# Editing a nanobody against UPF0102 protein D5R97_07635

The target was D5R97_07635, a UPF0102 protein from Bacillota. Its binding site combined a helical face, carrying both hydrophobic and polar side chains, with a neighbouring strand and loops.

Target sequence: MALLPFIGIHLTGMGGIQKQVIDRKQVGRVGEREARAYLVKEGYNICDENYTCNKGEIDFVAWDKECLVFIEVRALRSSLNFGKPFESVNWEKQKKLILLSQIYMHYKKISDCSVRFDVVSVLLDESLNLKEIELIKNAF

Starting nanobody: QVQLVETGGGLVQPGGSLRLSCTASGFTFSAYFMTWYRQAPGKQRELVAVIFPGNGKTNYTDSVRGRFTISRDNTKNMVYLQMNSLKPEDTAVYYCNVLIFSSWGQGTQVTVSS

Predicted starting complex, target first:
């Protein structure tokens, strides 16, 4: 008798907590990989990935034609989708993203261009295969 | 040295209007997001409005959306806040600033009162 395809039926208790932490990081990593491929397909010219400073991290920075775009990736597995993955960006999050973009532009000495914030929403199945991907331009 | 000088505050009745101005110097004005903050007595400063570099896109906190309009003039290094339909809860000292900097001017007092 073949085992059911989902390991969870056998209750893998030894690695439960570590598996959950690894799964979230792996979901994020796969989501960013899928987002990267999608952005390139949509004609974005990616100029930075995982830009990090002491105020936070920017997932992607890219040119969409002459517009400098700061991109956040939101990745979820379908079994963990308890909320709306595509909700609008609230004011506190907008302030943080704007600060991060200003830090980036300051250090890279970029000026005199239009700026935009996009979201890539990635839905993965339990096996981390892509189910849906949506690019939300000008998310705020 | 970054310097920010706010003007245009005053006493106004509820429902009235004011236009605040801010003169900025000491940095490349056109390259930065410009902001207005306000601080009511006993409260922390809160971000009210943002205007983007380049395309001039704007965003607002919910309590002022539709009533306040932020704008900028890159040739004069000025940022403005047009405040319409003023309410007593808009009473505060108003400051312009740049999100990445922590240099503050003296601000300009807005008082909305009968």
């Amino acid at each position: 008798m073949a085992l059911l395809p989902f390991i969870g039926i056998h209750l893998t208790g030894m690695g439960g907590i570590q598996k959950q932490v690894i799964d979230r990081k792996q979901v994020g990593r796969v989501g960013e990989r899928e987002a990267r491929a999608y952005l390139v397909k949509e004609g974005y010219n990616i100029c930075d990935e995982n830009y990090t400073c002491n105020k936070g991290e920017i997932d992607f920075v890219a040119w969409d034609k002459e517009c400098l775009v700061f991109i956040e990736v939101r990745a979820l597995r379908s079994s963990l989708n308890f909320g709306k993955p595509f909700e609008s960006v609230n004011w506190e999050k907008q302030k943080k993203l704007i600060l991060l973009s200003q830090i980036y532009m300051h250090y890279k000495k970029i000026s005199d261009c239009s700026v935009r914030f996009d979201v890539v929403s990635v839905l993965l199945d339990e096996s981390l295969n892509l189910k849906e991907i949506e690019l939300i331009k000008n998310a705020f | 040295q970054v310097q920010l000088v706010e003007t245009g505050g005053g006493l106004v009745q509820p429902g009235g209007s004011l236009r605040l101005s801010c003169t900025a110097s000491g940095f490349t004005f056109s390259a930065y997001f410009m902001t207005w903050y306000r601080q009511a007595p006993g409260k922390q400063r809160e971000l009210v409005a943002v205007i983007f570099p380049g395309n001039g896109k704007t965003n607002y906190t919910d309590s002022v959306r539709g009533r306040f309009t932020i704008s900028r003039d890159n040739t004069k290094n000025m940022v403005y806040l047009q405040m319409n339909s003023l309410k007593p809860e808009d009473t505060a000292v108003y400051y312009c600033n740049v999100l990445i900097f922590s240099s503050w001017g003296q601000g300009t007092q807005v008082t909305v009162s009968s």

Every structure here, and every gain or loss in binding, was computed rather than measured. Each candidate was built from the best design so far, the parent sequence, and compared with it.

## Y32F and K57T

Under Y32F and K57T, predicted affinity fell sharply. In the parent sequence, Y32 in CDR1 hydrogen-bonded to target H106, and K57 in CDR2 to target N138 and the F140 backbone. Losing the hydroxyl and the long amine-tipped side chain may have cost those bonds, but the candidate could not be placed reliably.

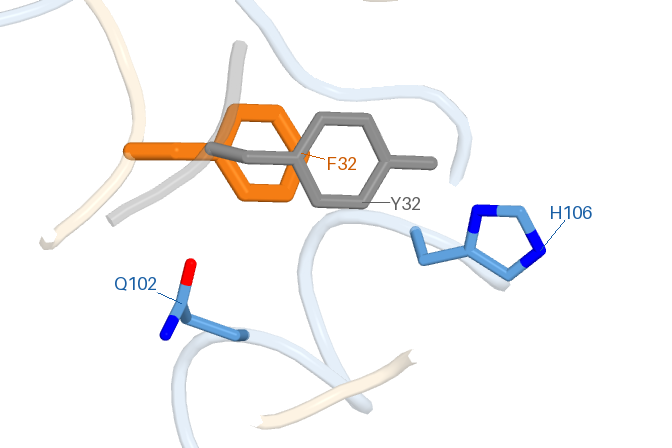
Y32F beside target Q102 and H106, with the old side chain gray, the new one orange and target residues blue. These views use one predicted model apiece and draw its polar contacts as dashes; only those that persist from model to model count as bonds in the text.

## F33D and N55Y

Introduced together, F33D and N55Y were a large setback for predicted binding. Binder F33 had rested against target I98, Q102 and F117, and binder N55 against target S114. No dependable pose emerged, though a carboxylate would plausibly be costly to bury in the largely hydrophobic surroundings of position 33.

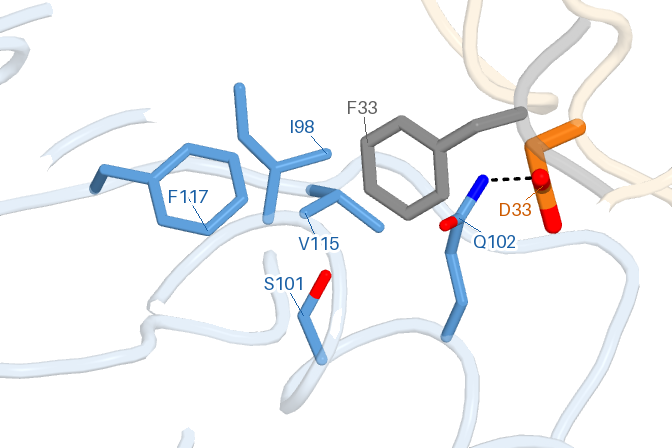
F33D with target I98, Q102 and F117.

## F33N and K57V

Introducing F33N and K57V brought a steep decline in modelled binding and left the pose uncertain. Asparagine offered target I98 and F117 little hydrophobic surface, while valine's side chain could not reproduce lysine's hydrogen bonds. Either loss could have been responsible.

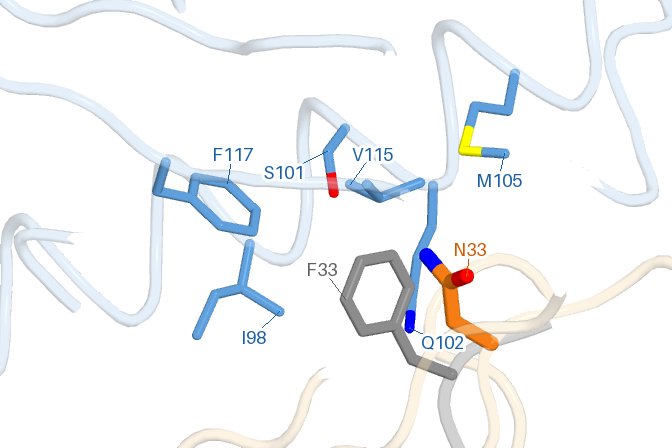
F33N with target I98, Q102, V115 and F117.

## F33A and N59Y

The candidate with F33A and N59Y was predicted to bind more tightly than the parent sequence. Binder A33 gave up target I98 and F117 but kept the backbone hydrogen bond to Q102. In CDR2, N59 had touched target W91 and bonded to Q94. Tyrosine instead spread across W91, I98, F117 and F140 and bonded to the F140 backbone, perhaps replacing the packing lost at binder position 33. Both edits were carried forward.

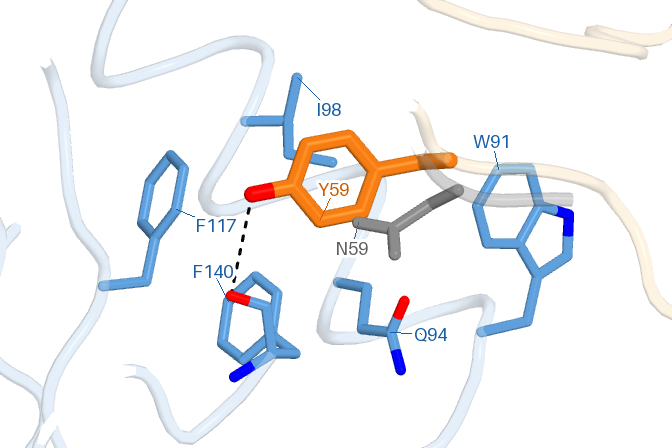
N59Y with target W91, Q94, I98, F117 and F140.

## Y32H, A33Y, G54S and Y59K

Under Y32H, A33Y, G54S and Y59K, computed affinity dropped a long way. Binder Y32, A33 and G54 had met target H106, Q102 and, faintly, C113, respectively. Lysine at 59 put a charge where a ring had lain among hydrophobic target residues. That was one possible cause, but four edits and no trustworthy pose left the question open.

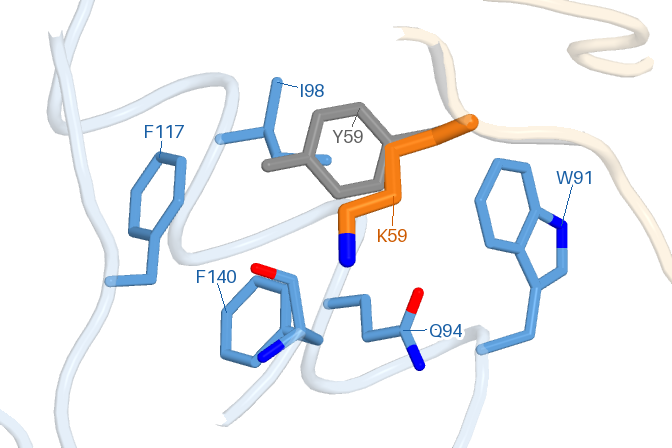
Y59K laid onto the parent's pose, with target W91, I98, F117 and F140.

## N55D and Y59N

In this binder, N55D and Y59N were a predicted setback. Binder N55 had hydrogen-bonded to the target's V115 backbone, whereas aspartate simply lay against S114. Binder N59 retained only target I98 from tyrosine's broad set of contacts. The lost bonds and the reduced packing could both have contributed.

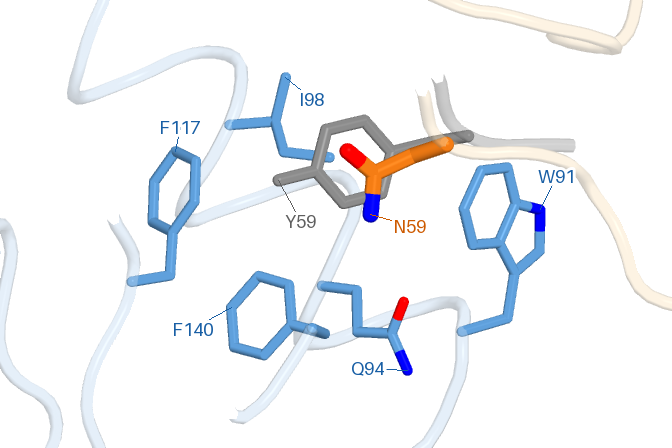
Y59N with target W91, I98, F117 and F140.

## V50Y and F52Y

With V50Y and F52Y came a large decline in expected binding. Binder Y50 pressed on target I98, which valine had only grazed, and Y52 kept phenylalanine's contacts while adding hydrogen bonds to target S101 and Q102. However, binder Y59 lost target I98 and F117, and framework T61 lost its bond to target W91. The extra bulk may have displaced useful neighbours.

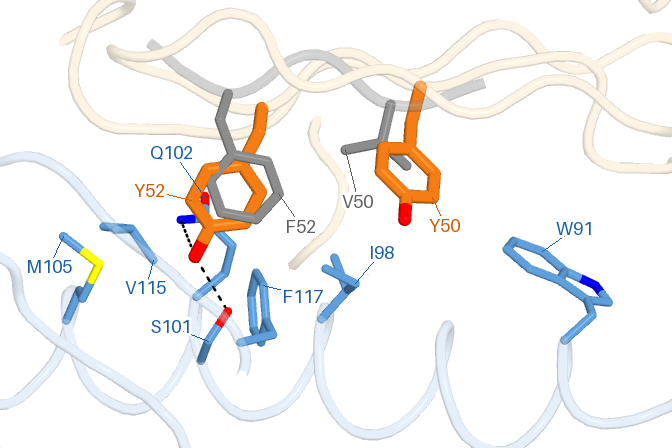
V50Y and F52Y with target W91, I98, S101, Q102 and F117.

## A31S, P53T, Y59N and L99M

Taken as a whole, the A31S, P53T, Y59N and L99M candidate was expected to bind more tightly than the parent sequence. Binder position 31 still brushed target S111, and T53 gained slight contact with target D112 and C113, where proline had no steady partner. Binder N59 again kept only target I98. In CDR3, M99 held target I98 and L99 but left Q102, while binder K57 picked up target F117.

These contacts did not readily explain the gain. Since Y59N had also appeared in a weaker candidate, its companions probably mattered. All four edits were kept.

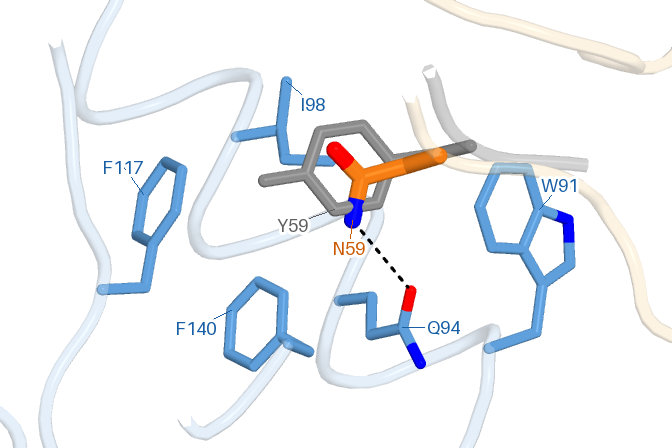
Y59N with target W91, Q94, I98, F117 and F140.

## S30F and S31G

Under S30F and S31G, modelled affinity moved far downward. Binder F30 leaned on target D112, which serine had hardly reached, and position 31 shifted its faint contact from target S111 to Q102. Binder Y32 lost its hydrogen bond to target H106, suggesting that a bulky ring beside a flexible glycine had unsettled CDR1.

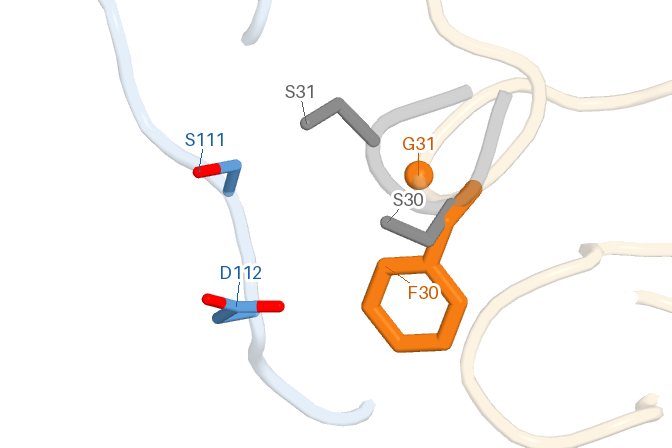
S30F and S31G with target S111 and D112.

## F52R and K57R

Introduced into CDR2, F52R and K57R were a major setback for computed binding, with no reliable pose. Binder F52 had covered target I98, V115 and F117, a hydrophobic patch probably ill suited to arginine. At 57, arginine preserved the charge but perhaps not the geometry for bonding to target N138 and F140.

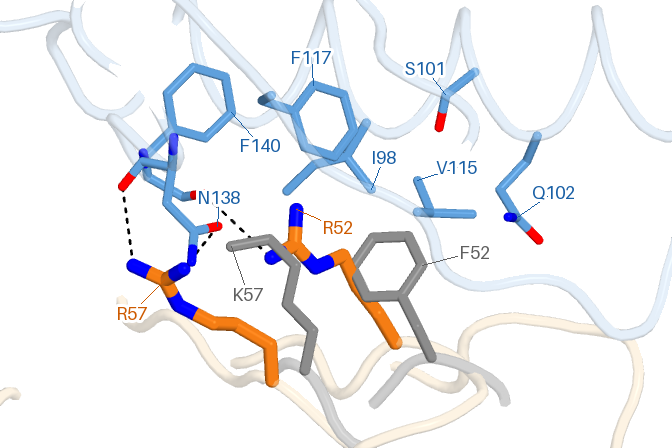
F52R and K57R with target I98, V115, F117, N138 and F140.

## S31L and M99L

Introducing S31L and M99L gave a decline in predicted binding. Binder L31 made firmer contact with target S111 than serine had, and binder L99 added target Q102 to methionine's contacts. Binder A33, F52 and N59 also gained packing, so the contacts did not explain the loss.

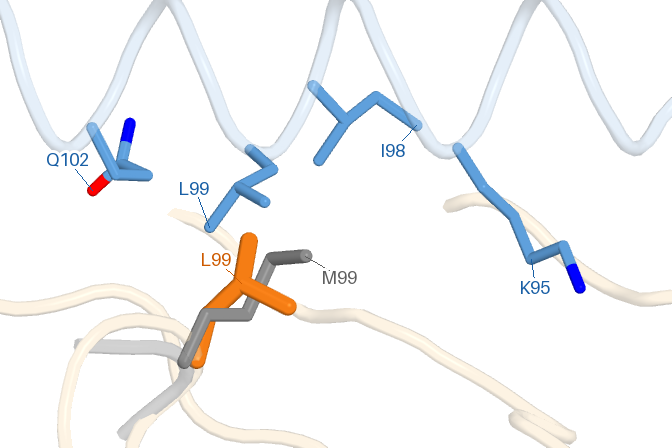
Binder edit M99L with target K95, I98, L99 and Q102.

## N55S and K57L

The N55S and K57L candidate was predicted to bind far less tightly than the parent sequence. Binder S55 stayed against target S114, as asparagine had. Binder L57 still touched target F117 but lost lysine's hydrogen bonds to N138 and the F140 backbone, making the missing amine the likelier cause.

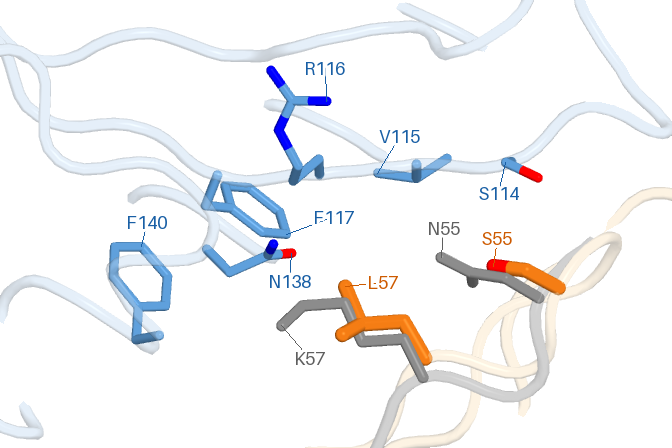
K57L and N55S with target S114, F117, N138 and F140.

## F52Y and M99S

Under F52Y and M99S, expected affinity fell steeply. Binder Y52 gained a hydrogen bond to target S101 but left I98. Binder S99 bonded to target Q102 in place of methionine's packing against target I98 and L99. The new polar contacts apparently could not repay the loss of hydrophobic cover on the helix.

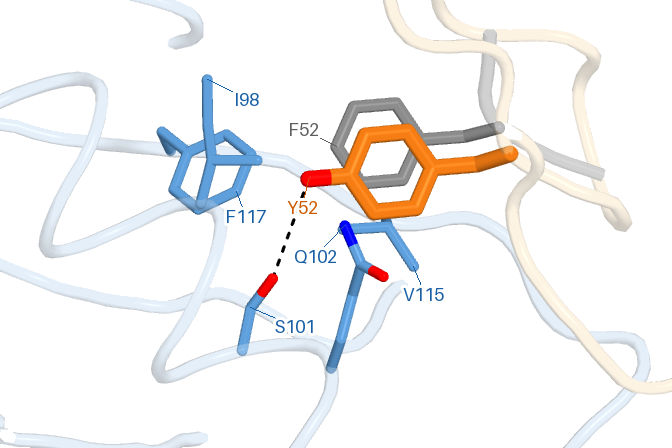
F52Y with target I98, S101, V115 and F117.

## N55P and I100M

Together, N55P and I100M were a large setback for modelled binding. Binder P55 lost asparagine's contact with target S114, and M100 in CDR3 kept target I103 and H106 but lost Q102. Proline may have constrained the CDR2 turn, or methionine may have fitted the helix less snugly than branched isoleucine.

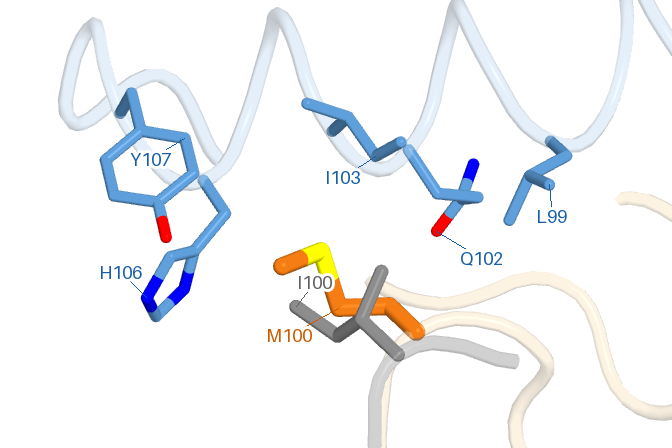
I100M with target Q102, I103 and H106.

## K57M and M99I

With K57M and M99I came a sharp decline in computed binding. Binder M57, like leucine before it, touched target F117 without bonding to N138 or F140, again suggesting that lysine's tip mattered. Binder I99 traded target I98 for Q102, and binder N59 lost I98 too, offering a second possible cause.

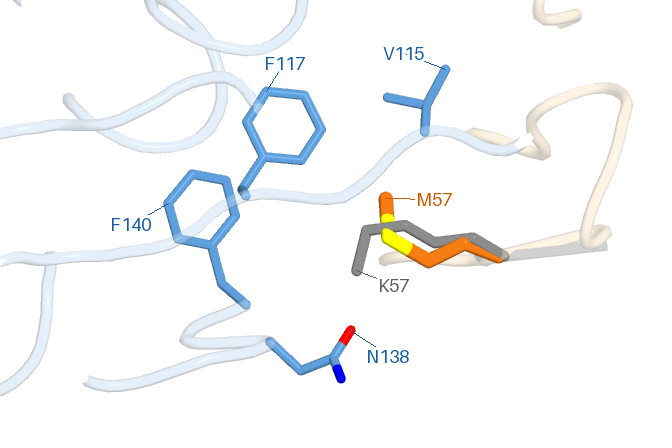
K57M with target F117, N138 and F140.

## A33P and F52Y

Taken as a pair, A33P and F52Y were predicted to bind the target far less tightly than the parent sequence did, and the pose shifted. Binder P33 lost alanine's slight contact with target Q102. Binder Y52 left target I98 and V115 for Q94 and F140, while keeping F117. Binder N55 came off target S114, and K57 lost target F117 and its F140 backbone bond, so the damage seemed to spread through CDR2.

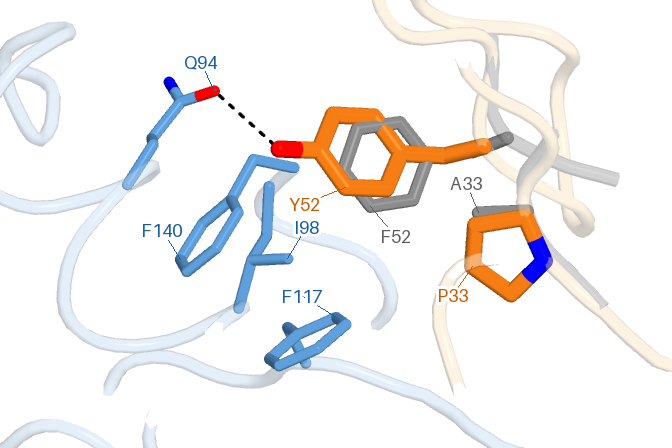
F52Y and A33P, with the old binder laid onto the new pose, beside target Q94, I98, F117 and F140.

## A33F and S102D

Under A33F and S102D, predicted affinity moved upward. Where alanine had only skimmed target Q102, the restored ring reached I98, S101, Q102, M105 and V115, and its backbone bonded to Q102. Binder S30 and T53 gained hydrogen bonds to target D112 and the C113 backbone, although binder K57 and N59 lost some packing.

Binder position 102, in CDR3, had no steady contact before or after. That pointed toward phenylalanine, though neither edit was tested alone. Both were carried forward.

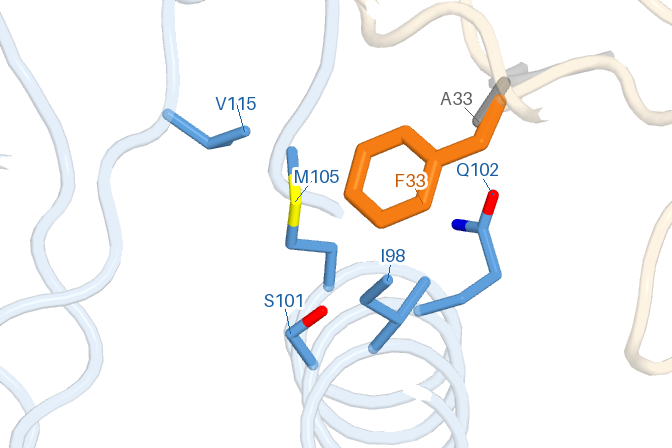
A33F with target I98, S101, Q102, M105 and V115.

## G54I and N59D

Introduced into this parent sequence, G54I and N59D were a setback for predicted binding. Binder I54 pressed on target D112 and C113, which glycine had only brushed, and binder S30 lost its bond to D112. Binder D59 lay against target W91 instead of bonding to Q94. Loop crowding and a poorly accommodated charge were both plausible causes.

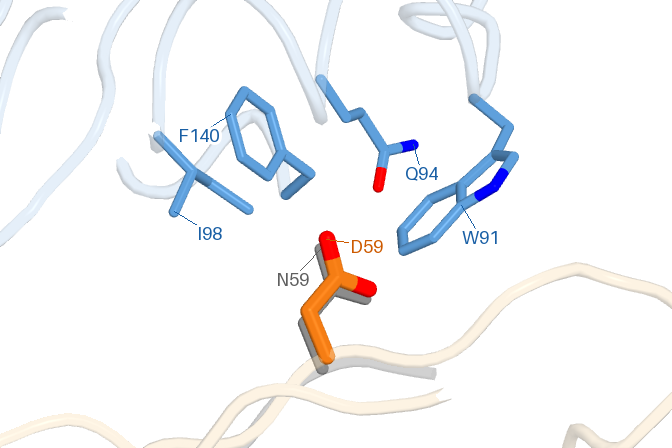
N59D with target W91, Q94, I98 and F140.

## The final design and what the target wanted

The best design was the A33F and S102D candidate, predicted to bind far better than the starting nanobody. Its net edits were A31S, P53T, L99M and S102D, since positions 33 and 59 had returned to their original residues.

Final sequence: QVQLVETGGGLVQPGGSLRLSCTASGFTFSSYFMTWYRQAPGKQRELVAVIFTGNGKTNYTDSVRGRFTISRDNTKNMVYLQMNSLKPEDTAVYYCNVMIFDSWGQGTQVTVSS

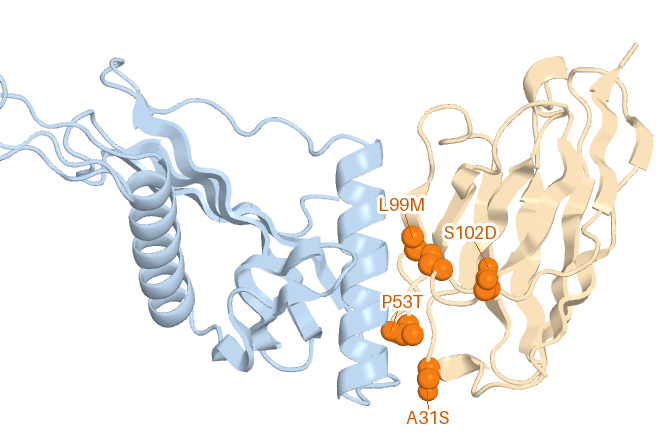
The final complex, with the target pale blue, the binder pale orange and side chains that differ from the start as orange spheres.

The predictions favored hydrophobic cover around target I98, supplied by binder F33, V50, F52 and M99. Binder I100 extended it to target I103 and H106, while framework L47 and T61 met target W91. Around that core, they favored hydrogen bonds from binder Y32 to target H106, K57 to target N138, and S30, T53 and N55 to the target's D112–S114 loop. Depending on their companions, phenylalanine or alanine served at binder position 33, and asparagine or tyrosine at 59.

Edits always came in groups, so single-position lessons remained inferences. Still, every candidate that replaced binder F52 or K57 was predicted to bind far worse, even with tyrosine at 52 or arginine at 57. The predictions also argued against polar side chains or proline at 33, charges at 59, and trading hydrophobic packing on the helix for extra hydrogen bonds.